The target is a bacterial integron cassette protein containing a VCH-CASS1 domain: MPRSIADIGVLQQYIRGVLERAEHHAANVDEVLFALAGAVVWRKDDEHLEVMLRDGDMKNVLWVHVDGTRYAIAYDHVTQAIQVRRGSTHGPVLASFTNATPHRGIKAFFAGL

The starting design is a minibinder of 69 residues: SFYFKNKENQKFLFDYIRNMKKHVDEIVEEAGGSEELKKQREQILESLQELLEKYLPEELREEVRRILQ

Predicted structure:
């Protein structure tokens, strides 16, 4: 089956959903989110990106496969950061990113996946 | 914005935008450059540019436009 560019559309939907939530509460992630999106495209497998939206509660979770491992990327309201978890939204937190995170930390994390 | 006042963060962002465009361009080329995929590419990159310009400082927008052209 030929590859498609629908994954970039899914990623844009994810970005928009997170940014809509962040606008009112310190926007700690509104800029780093674009760097994270770029890193996802750089490292993701050919599998589809998926975004989980919940009716009446906009929980924007991005599901990404890298080298056969699944990760969940989601905004965490308690820490006001984007967290990367292995496996699921209940998996161990592997990384936490905010607008204060230097770019080399993002690059190093994704390079090691 | 705080993040993009750092010049290293700016360069990192631009590199990833370039990689996103390269990803899309490669998919279109692999599929033989179908007119439908070319149209989808234009829509996706235009939508990305609009999203970035909404949240980026004005002084970064020219470089974003250059990259996505």
């Amino acid at each position: 089956m030929p590859r498609s560019i629908a994954d970039i559309g899914v990623l844009q939907q994810y970005i928009r959903g997170v940014l809509e939530r962040a606008e009112h509460h310190a926007a700690n992630v509104d800029e780093v989110l674009f760097a994270l999106a770029g890193a996802v495209v750089w490292r993701k497998d050919d599998e589809h990106l998926e975004v989980m939206l919940r009716d009446g509660d906009m929980k924007n979770v991005l599901w990404v496969h890298v080298d056969g491992t699944r990760y969940a990327i989601a905004y965490d309201h308690v820490t006001q950061a984007i967290q990367v978890r292995r496996g699921s939204t209940h998996g161990p937190v592997l990384a936490s990113f905010t607008n204060a995170t230097p770019h080399r930390g993002i690059k190093a994390f994704f390079a090691g996946l | 914005s705080f993040y993009f006042k750092n010049k290293e963060n700016q360069k990192f962002l631009f590199d990833y935008i370039r990689n996103m465009k390269k990803h899309v361009d490669e998919i279109v080329e692999e599929a033989g450059g179908s007119e439908e995929l070319k149209k989808q590419r234009e829509q996706i990159l235009e939508s990305l540019q609009e999203l970035l310009e909404k949240y980026l400082p004005e002084e970064l927008r020219e470089e974003v436009r250059r990259i996505l052209q």

The site is largely helical. The binder's two long helices cover a hydrophobic surface that includes target I5, I8, I15, L19, F34, A35 and V41. The binder's N-terminal loop runs past target E31, and the start of its first helix meets target H103 and R104. All structures and binding outcomes here are computational predictions, and none has been measured. Each round is compared with the parent, the best design up to that point.

The first round, F2E, is predicted to be neutral. In the N-terminal loop, F2 only grazes target E31, and the glutamate finds no lasting partner. The ring seems to contribute little, and the parent stays.

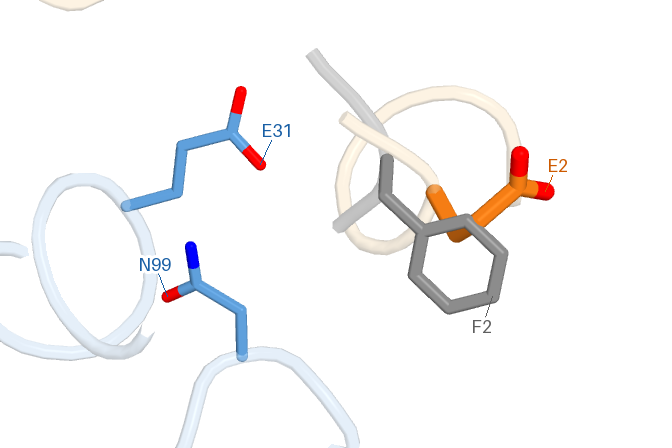
F2E beside target E31 and N99, with the old side chain in gray, the new one in orange and target residues in blue. These views use one predicted model apiece and draw its polar contacts as dashes; some don't hold up in repeat predictions, and the text doesn't count them.

With I44M, in the second helix, the modelled interaction is essentially unchanged. Isoleucine packs against target I5 and I8 and hydrogen-bonds through its backbone to Q12. Methionine preserves all of this and also leans on Q12. Either hydrophobic side chain appears adequate, and I44 remains.

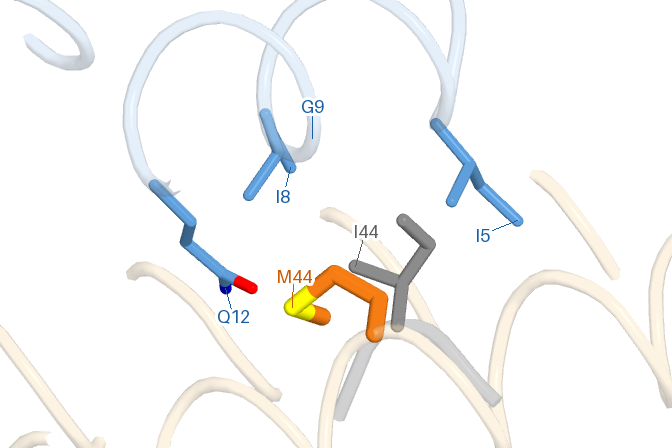
I44M with target I5, I8, G9 and Q12.

L48A, one turn further along, comes out level by the score and is not kept. Leucine and alanine both just brush target Q12, so trimming the side chain removes little from the interface.

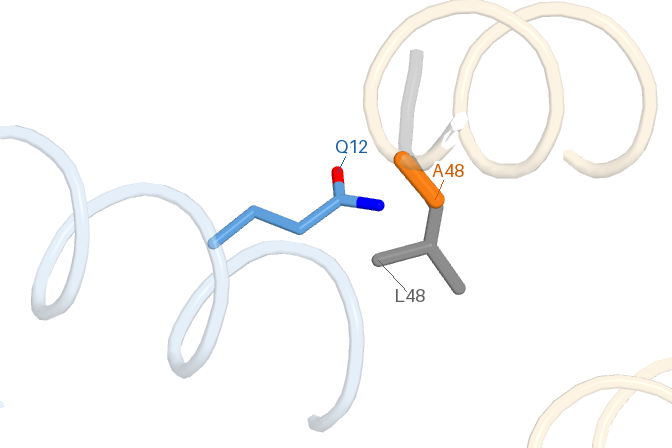
L48A next to target Q12.

L51M performs like the parent in silico. L51, also in the second helix, lies against target I15, R16 and F34, and the more flexible methionine covers the same residues while reaching Q12. The extra contact brings no evident advantage, so leucine stays.

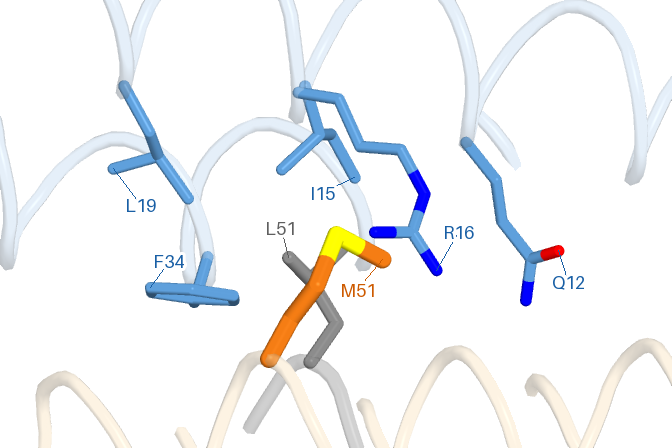
L51M among target Q12, I15, R16, L19 and F34.

In the first helix, F12S is predicted to be neutral. Phenylalanine rests on target A35 and H103, whereas serine touches only H103. Elsewhere, binder E26 picks up a salt bridge to target R3. The change is not adopted, but it suggests that this position does not need a large hydrophobic group.

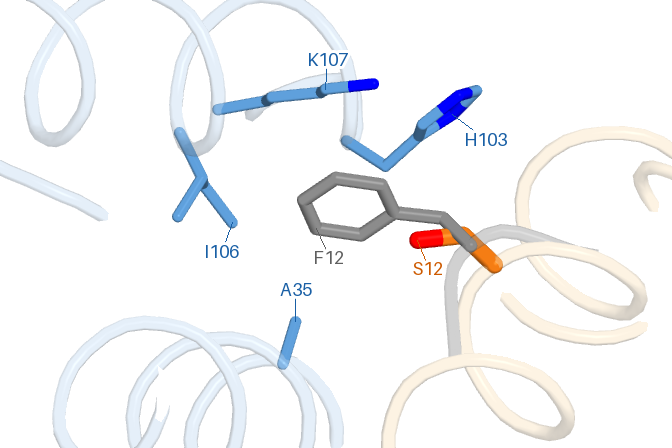
F12S with target A35, H103, I106 and K107.

N19F leaves the modelled interaction about where it was. N19, in the first helix, has no stable contact with the target, while phenylalanine reaches target V41 and W42. That is a chemically reasonable match, yet the added packing does not register, and the parent is retained.

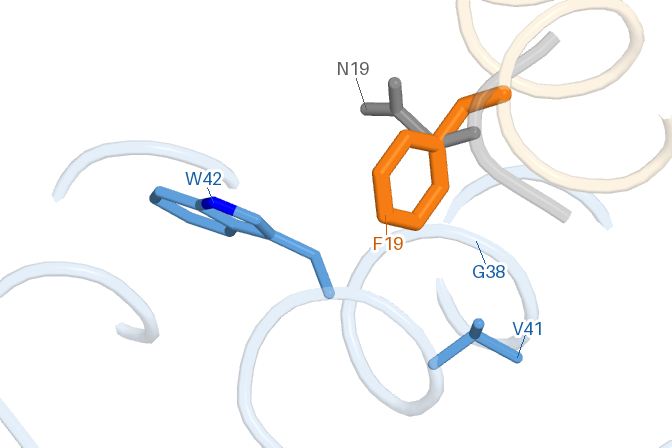
N19F near target G38, V41 and W42.

L37Y is neither superior nor inferior by the score. The tyrosine, early in the second helix, turns leucine's glancing contact with target I5 into proper packing. Binder V24, I27, Q40 and I44 already surround I5, so another neighbor may add little. L37 stays.

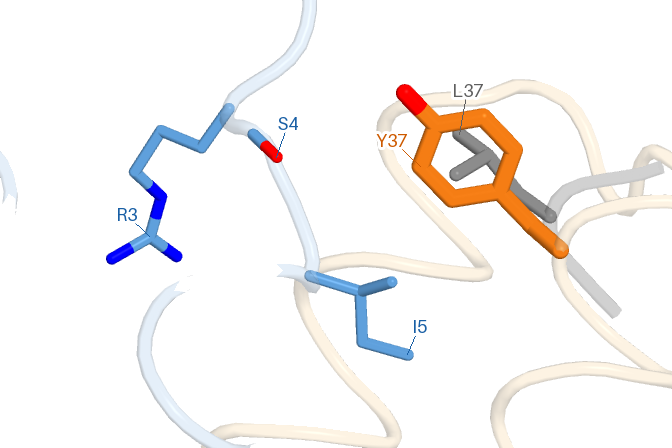
L37Y beside target R3, S4 and I5.

F12M is predicted to be neutral and is set aside. Methionine takes over the ring's contacts with target A35 and H103. Together with the serine result, this suggests that position 12 is fairly indifferent to size and aromaticity.

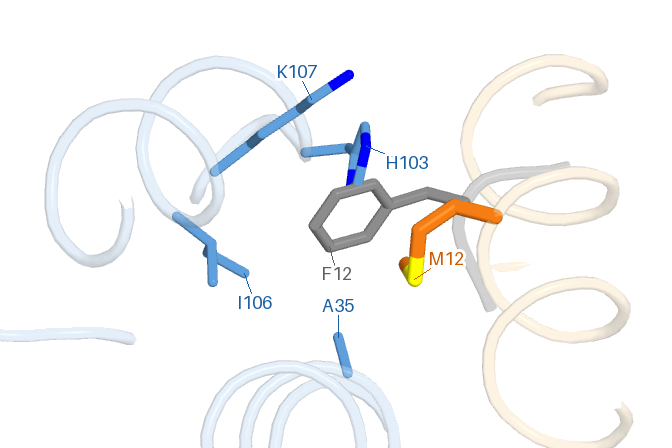
F12M with target A35, H103, I106 and K107.

With L48W, the modelled interaction gets much stronger. Where leucine hardly reached target Q12, tryptophan packs against target I8, L11, Q12 and A37 and forms a hydrogen bond to the backbone of I8. The indole probably fills space between the target helices that leucine and alanine both leave empty, with its NH able to satisfy a backbone carbonyl.

Nearby, the backbone hydrogen bond to target Q12 passes from binder I44 to S47, and binder L37 settles against target I5. Further away, binder Y3 gains a hydrogen bond to the backbone of target T101. L48W becomes the parent.

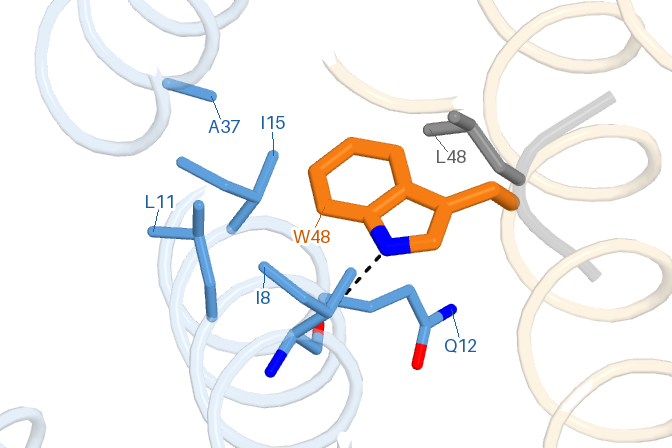
L48W among target I8, L11, Q12, I15 and A37.

On that background, F2I outperforms the parent in silico. In place of phenylalanine's faint contact, isoleucine makes a backbone hydrogen bond to target E31. Binder Y3 gives up its bond to target T101 and packs on A35, binder Y16 hydrogen-bonds to target H103, and binder L51 reaches target L19. Because the new bond at position 2 uses the main chain, any benefit from the side chain may be indirect, through how the loop sits. The parent is now L48W+F2I.

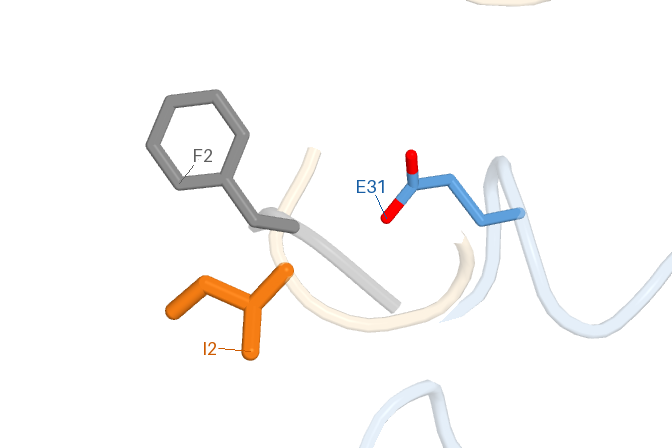
F2I next to target E31.

F12D is predicted to be beneficial. In this parent, F12 packs against target H103 and K107, while aspartate forms salt bridges with R104 and K107. The predicted gain comes even though binder N9 and Y16 lose their hydrogen bonds to target H103. Binder F4 also gains a backbone hydrogen bond to target E31, and binder M20 packs on target V41.

Charge complementarity is the likely explanation, since the uncharged serine and methionine made no difference here, although they were tried on the starting design. L48W+F2I+F12D is carried forward.

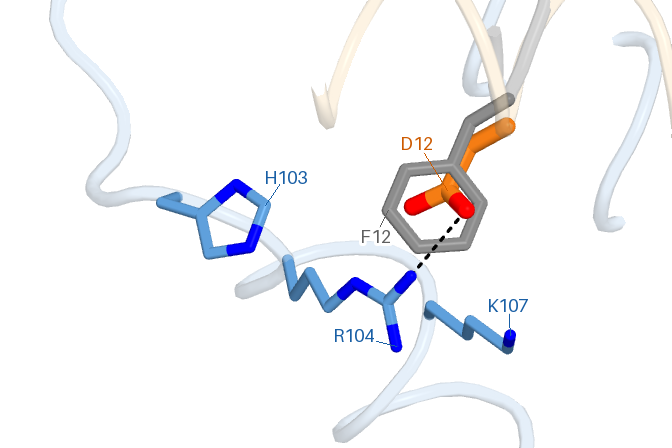
F12D with target H103, R104 and K107.

F4R is inferior by the score and is dropped. F4, in the N-terminal loop, packs on target E31 and hydrogen-bonds to it through the backbone. Arginine could in principle pair with that glutamate, but it makes no sustained target contact. Its neighbor Y3 rearranges, finding a hydrogen bond to target H103 but leaving V32 and A35. The phenylalanine probably helps hold the loop against the target.

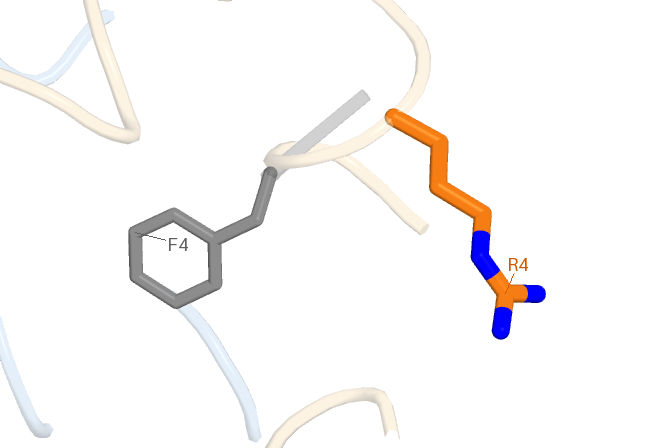
F4R, with the old binder laid onto the new pose and no target residue close enough to be drawn.

The modelled interaction gets much weaker with Y16I, and the parent stands. From the first helix, the tyrosine lies across target A35, G38 and A39, small residues that leave room for a flat ring. Isoleucine keeps A35 and G38 but trades A39 for H103. Binder L13 and L56 both come off target F34, and binder D12 loses its salt bridge to target R104. The shorter, branched side chain seems to seat the helix differently, with effects well beyond its own contacts.

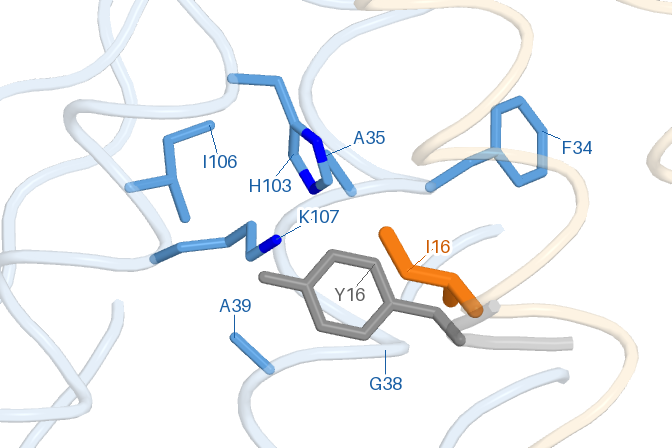
Y16I with target F34, A35, G38, A39 and H103.

V28K underperforms badly in silico and is discarded. V28, late in the first helix, only skims target I5, and lysine has no persistent partner, so the direct contacts do not explain so large an effect. Binder D12 again parts from target R104, while binder M20 and H23 lose target V41 and I8 respectively. Valine may support the binder's own helix packing, which a long, charged side chain could disturb.

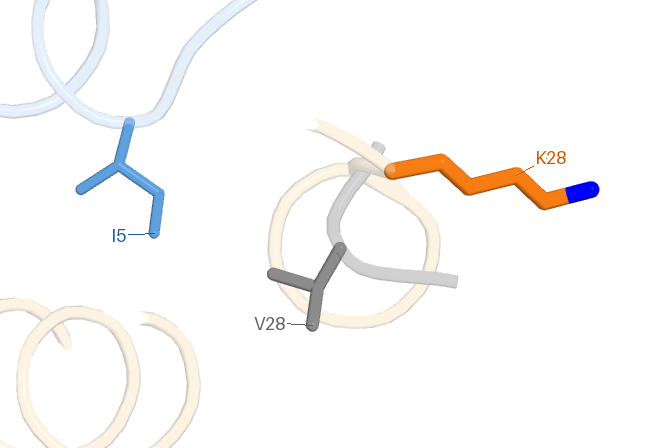
V28K near target I5.

Y55L is predicted to be strongly deleterious, so tyrosine stays. At the end of the second helix, Y55 packs against target L19 and F34. Leucine still touches both and adds target D30, but binder L13 leaves target F34, binder Y3 leaves target V32, and the salt bridge from binder D12 to target R104 is lost. Touching the same residues is apparently not enough, and the broad aromatic face may be what positions this end of the binder.

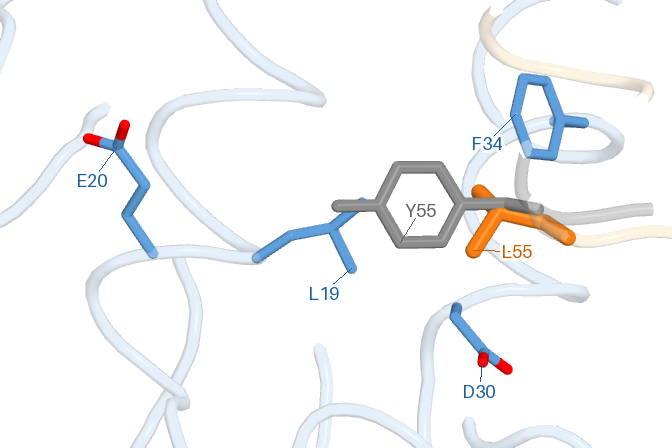
Y55L with target L19, E20, D30 and F34.

Back in the N-terminal loop, I2L is inferior by the score and is not kept. In the current parent, I2 has only fleeting contact with target E31 and N99, whereas leucine makes a backbone hydrogen bond to E31. The contacts do not account for this result, and they caution against crediting the same bond for the earlier success of F2I.

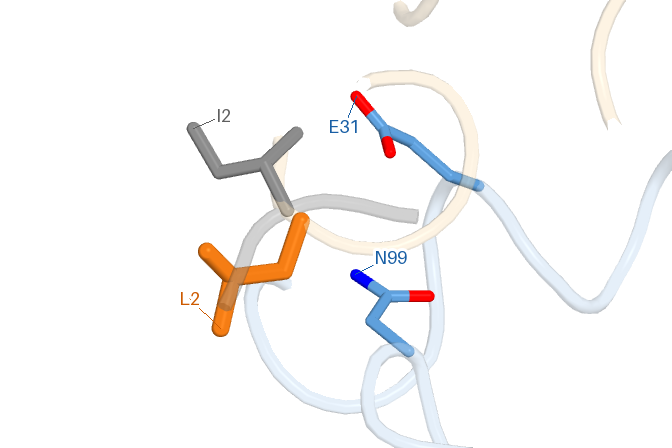
I2L beside target E31 and N99.

I2Y is predicted to be neutral. Like isoleucine, tyrosine sits at the fringe of target E31 and N99, and binder Y3 adds packing on target T101. With two such different side chains tied and leucine behind them, position 2 follows no simple rule of size or hydrophobicity. I2 remains.

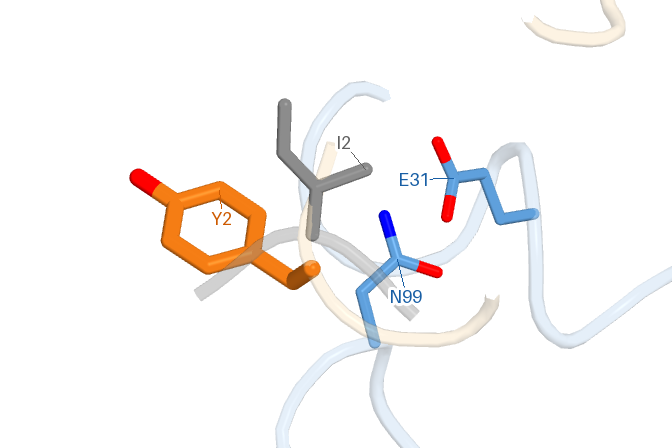
I2Y beside target E31 and N99.

With E30Q, the modelled interaction holds roughly steady, and the parent is unchanged. Binder E30, near the end of the first helix, forms a salt bridge with target R3 that glutamine cannot replace. Some packing on target I5, I8 and V41 also goes, while binder Y3 gains contacts with target N99 and T101. The salt bridge appears dispensable, perhaps because it lies at the edge of the site or because the gains offset it.

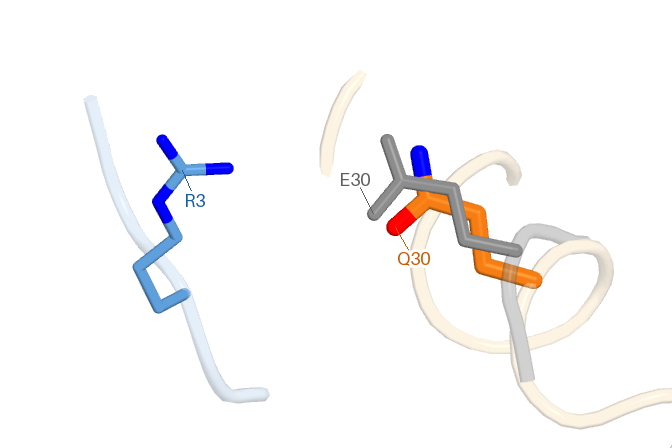
E30Q next to target R3.

L56Y underperforms the parent by a wide margin in silico and is rejected. Both side chains, in the loop after the second helix, pack on target F34. With tyrosine, however, binder F4 loses its backbone hydrogen bond to target E31, binder M20 leaves target V41, and binder D12 separates from target R104 and rests on H103. The larger ring may be hard to accommodate without shifting the binder.

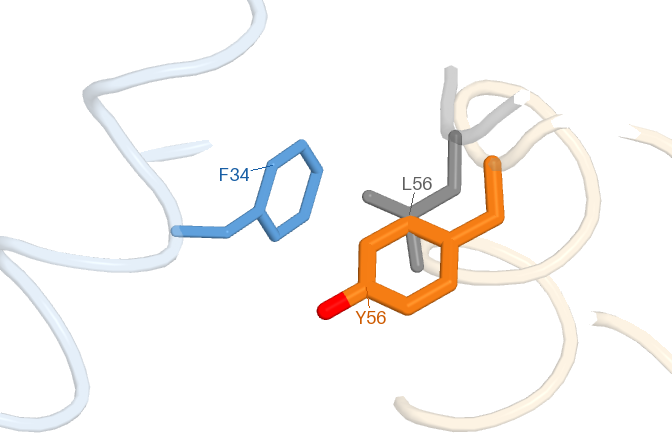
L56Y against target F34.

The best design overall is L48W+F2I+F12D, which is predicted to have a confident interface and to bind far better than the starting design: SIYFKNKENQKDLFDYIRNMKKHVDEIVEEAGGSEELKKQREQILESWQELLEKYLPEELREEVRRILQ

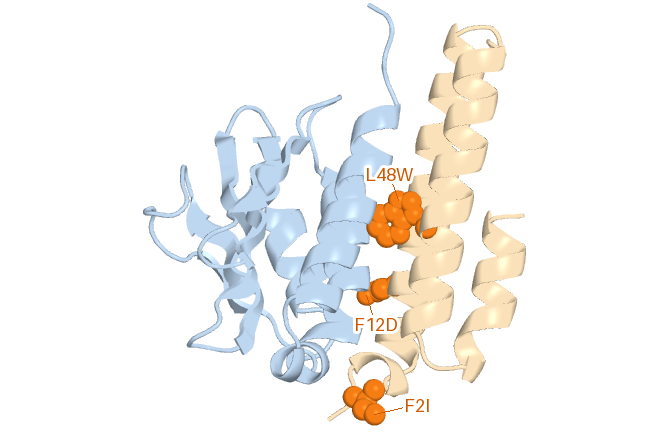
The final complex, with the target in pale blue, the binder in pale orange and the side chains that differ from the start as orange spheres.

For this target, the predictions favor tryptophan at binder position 48, where it can pack among target I8, L11, Q12 and A37 and hydrogen-bond to the backbone. They also favor aspartate at position 12, facing target R104 and K107. The bridge to R104 disappears in every strongly deleterious variant, though that may be a symptom of a shifted pose rather than the cause.

The modelled interface also prefers tyrosine at 16 over the small target residues A35, G38 and A39, tyrosine at 55 against target L19 and F34, and leucine at 56 beside F34. In the N-terminal loop, it prefers phenylalanine at 4 against target E31, and isoleucine or tyrosine at 2. Positions 44 and 51 accept methionine in place of their original hydrophobic residues.

The changes to avoid, by these predictions, are swapping either tyrosine, at 16 or 55, for the branched aliphatic residues tried, enlarging 56 to tyrosine, putting leucine at 2, and placing a long positive side chain at 4 or 28. Extra aromatic packing from 19 or 37 and the salt bridge from 30 make little predicted difference.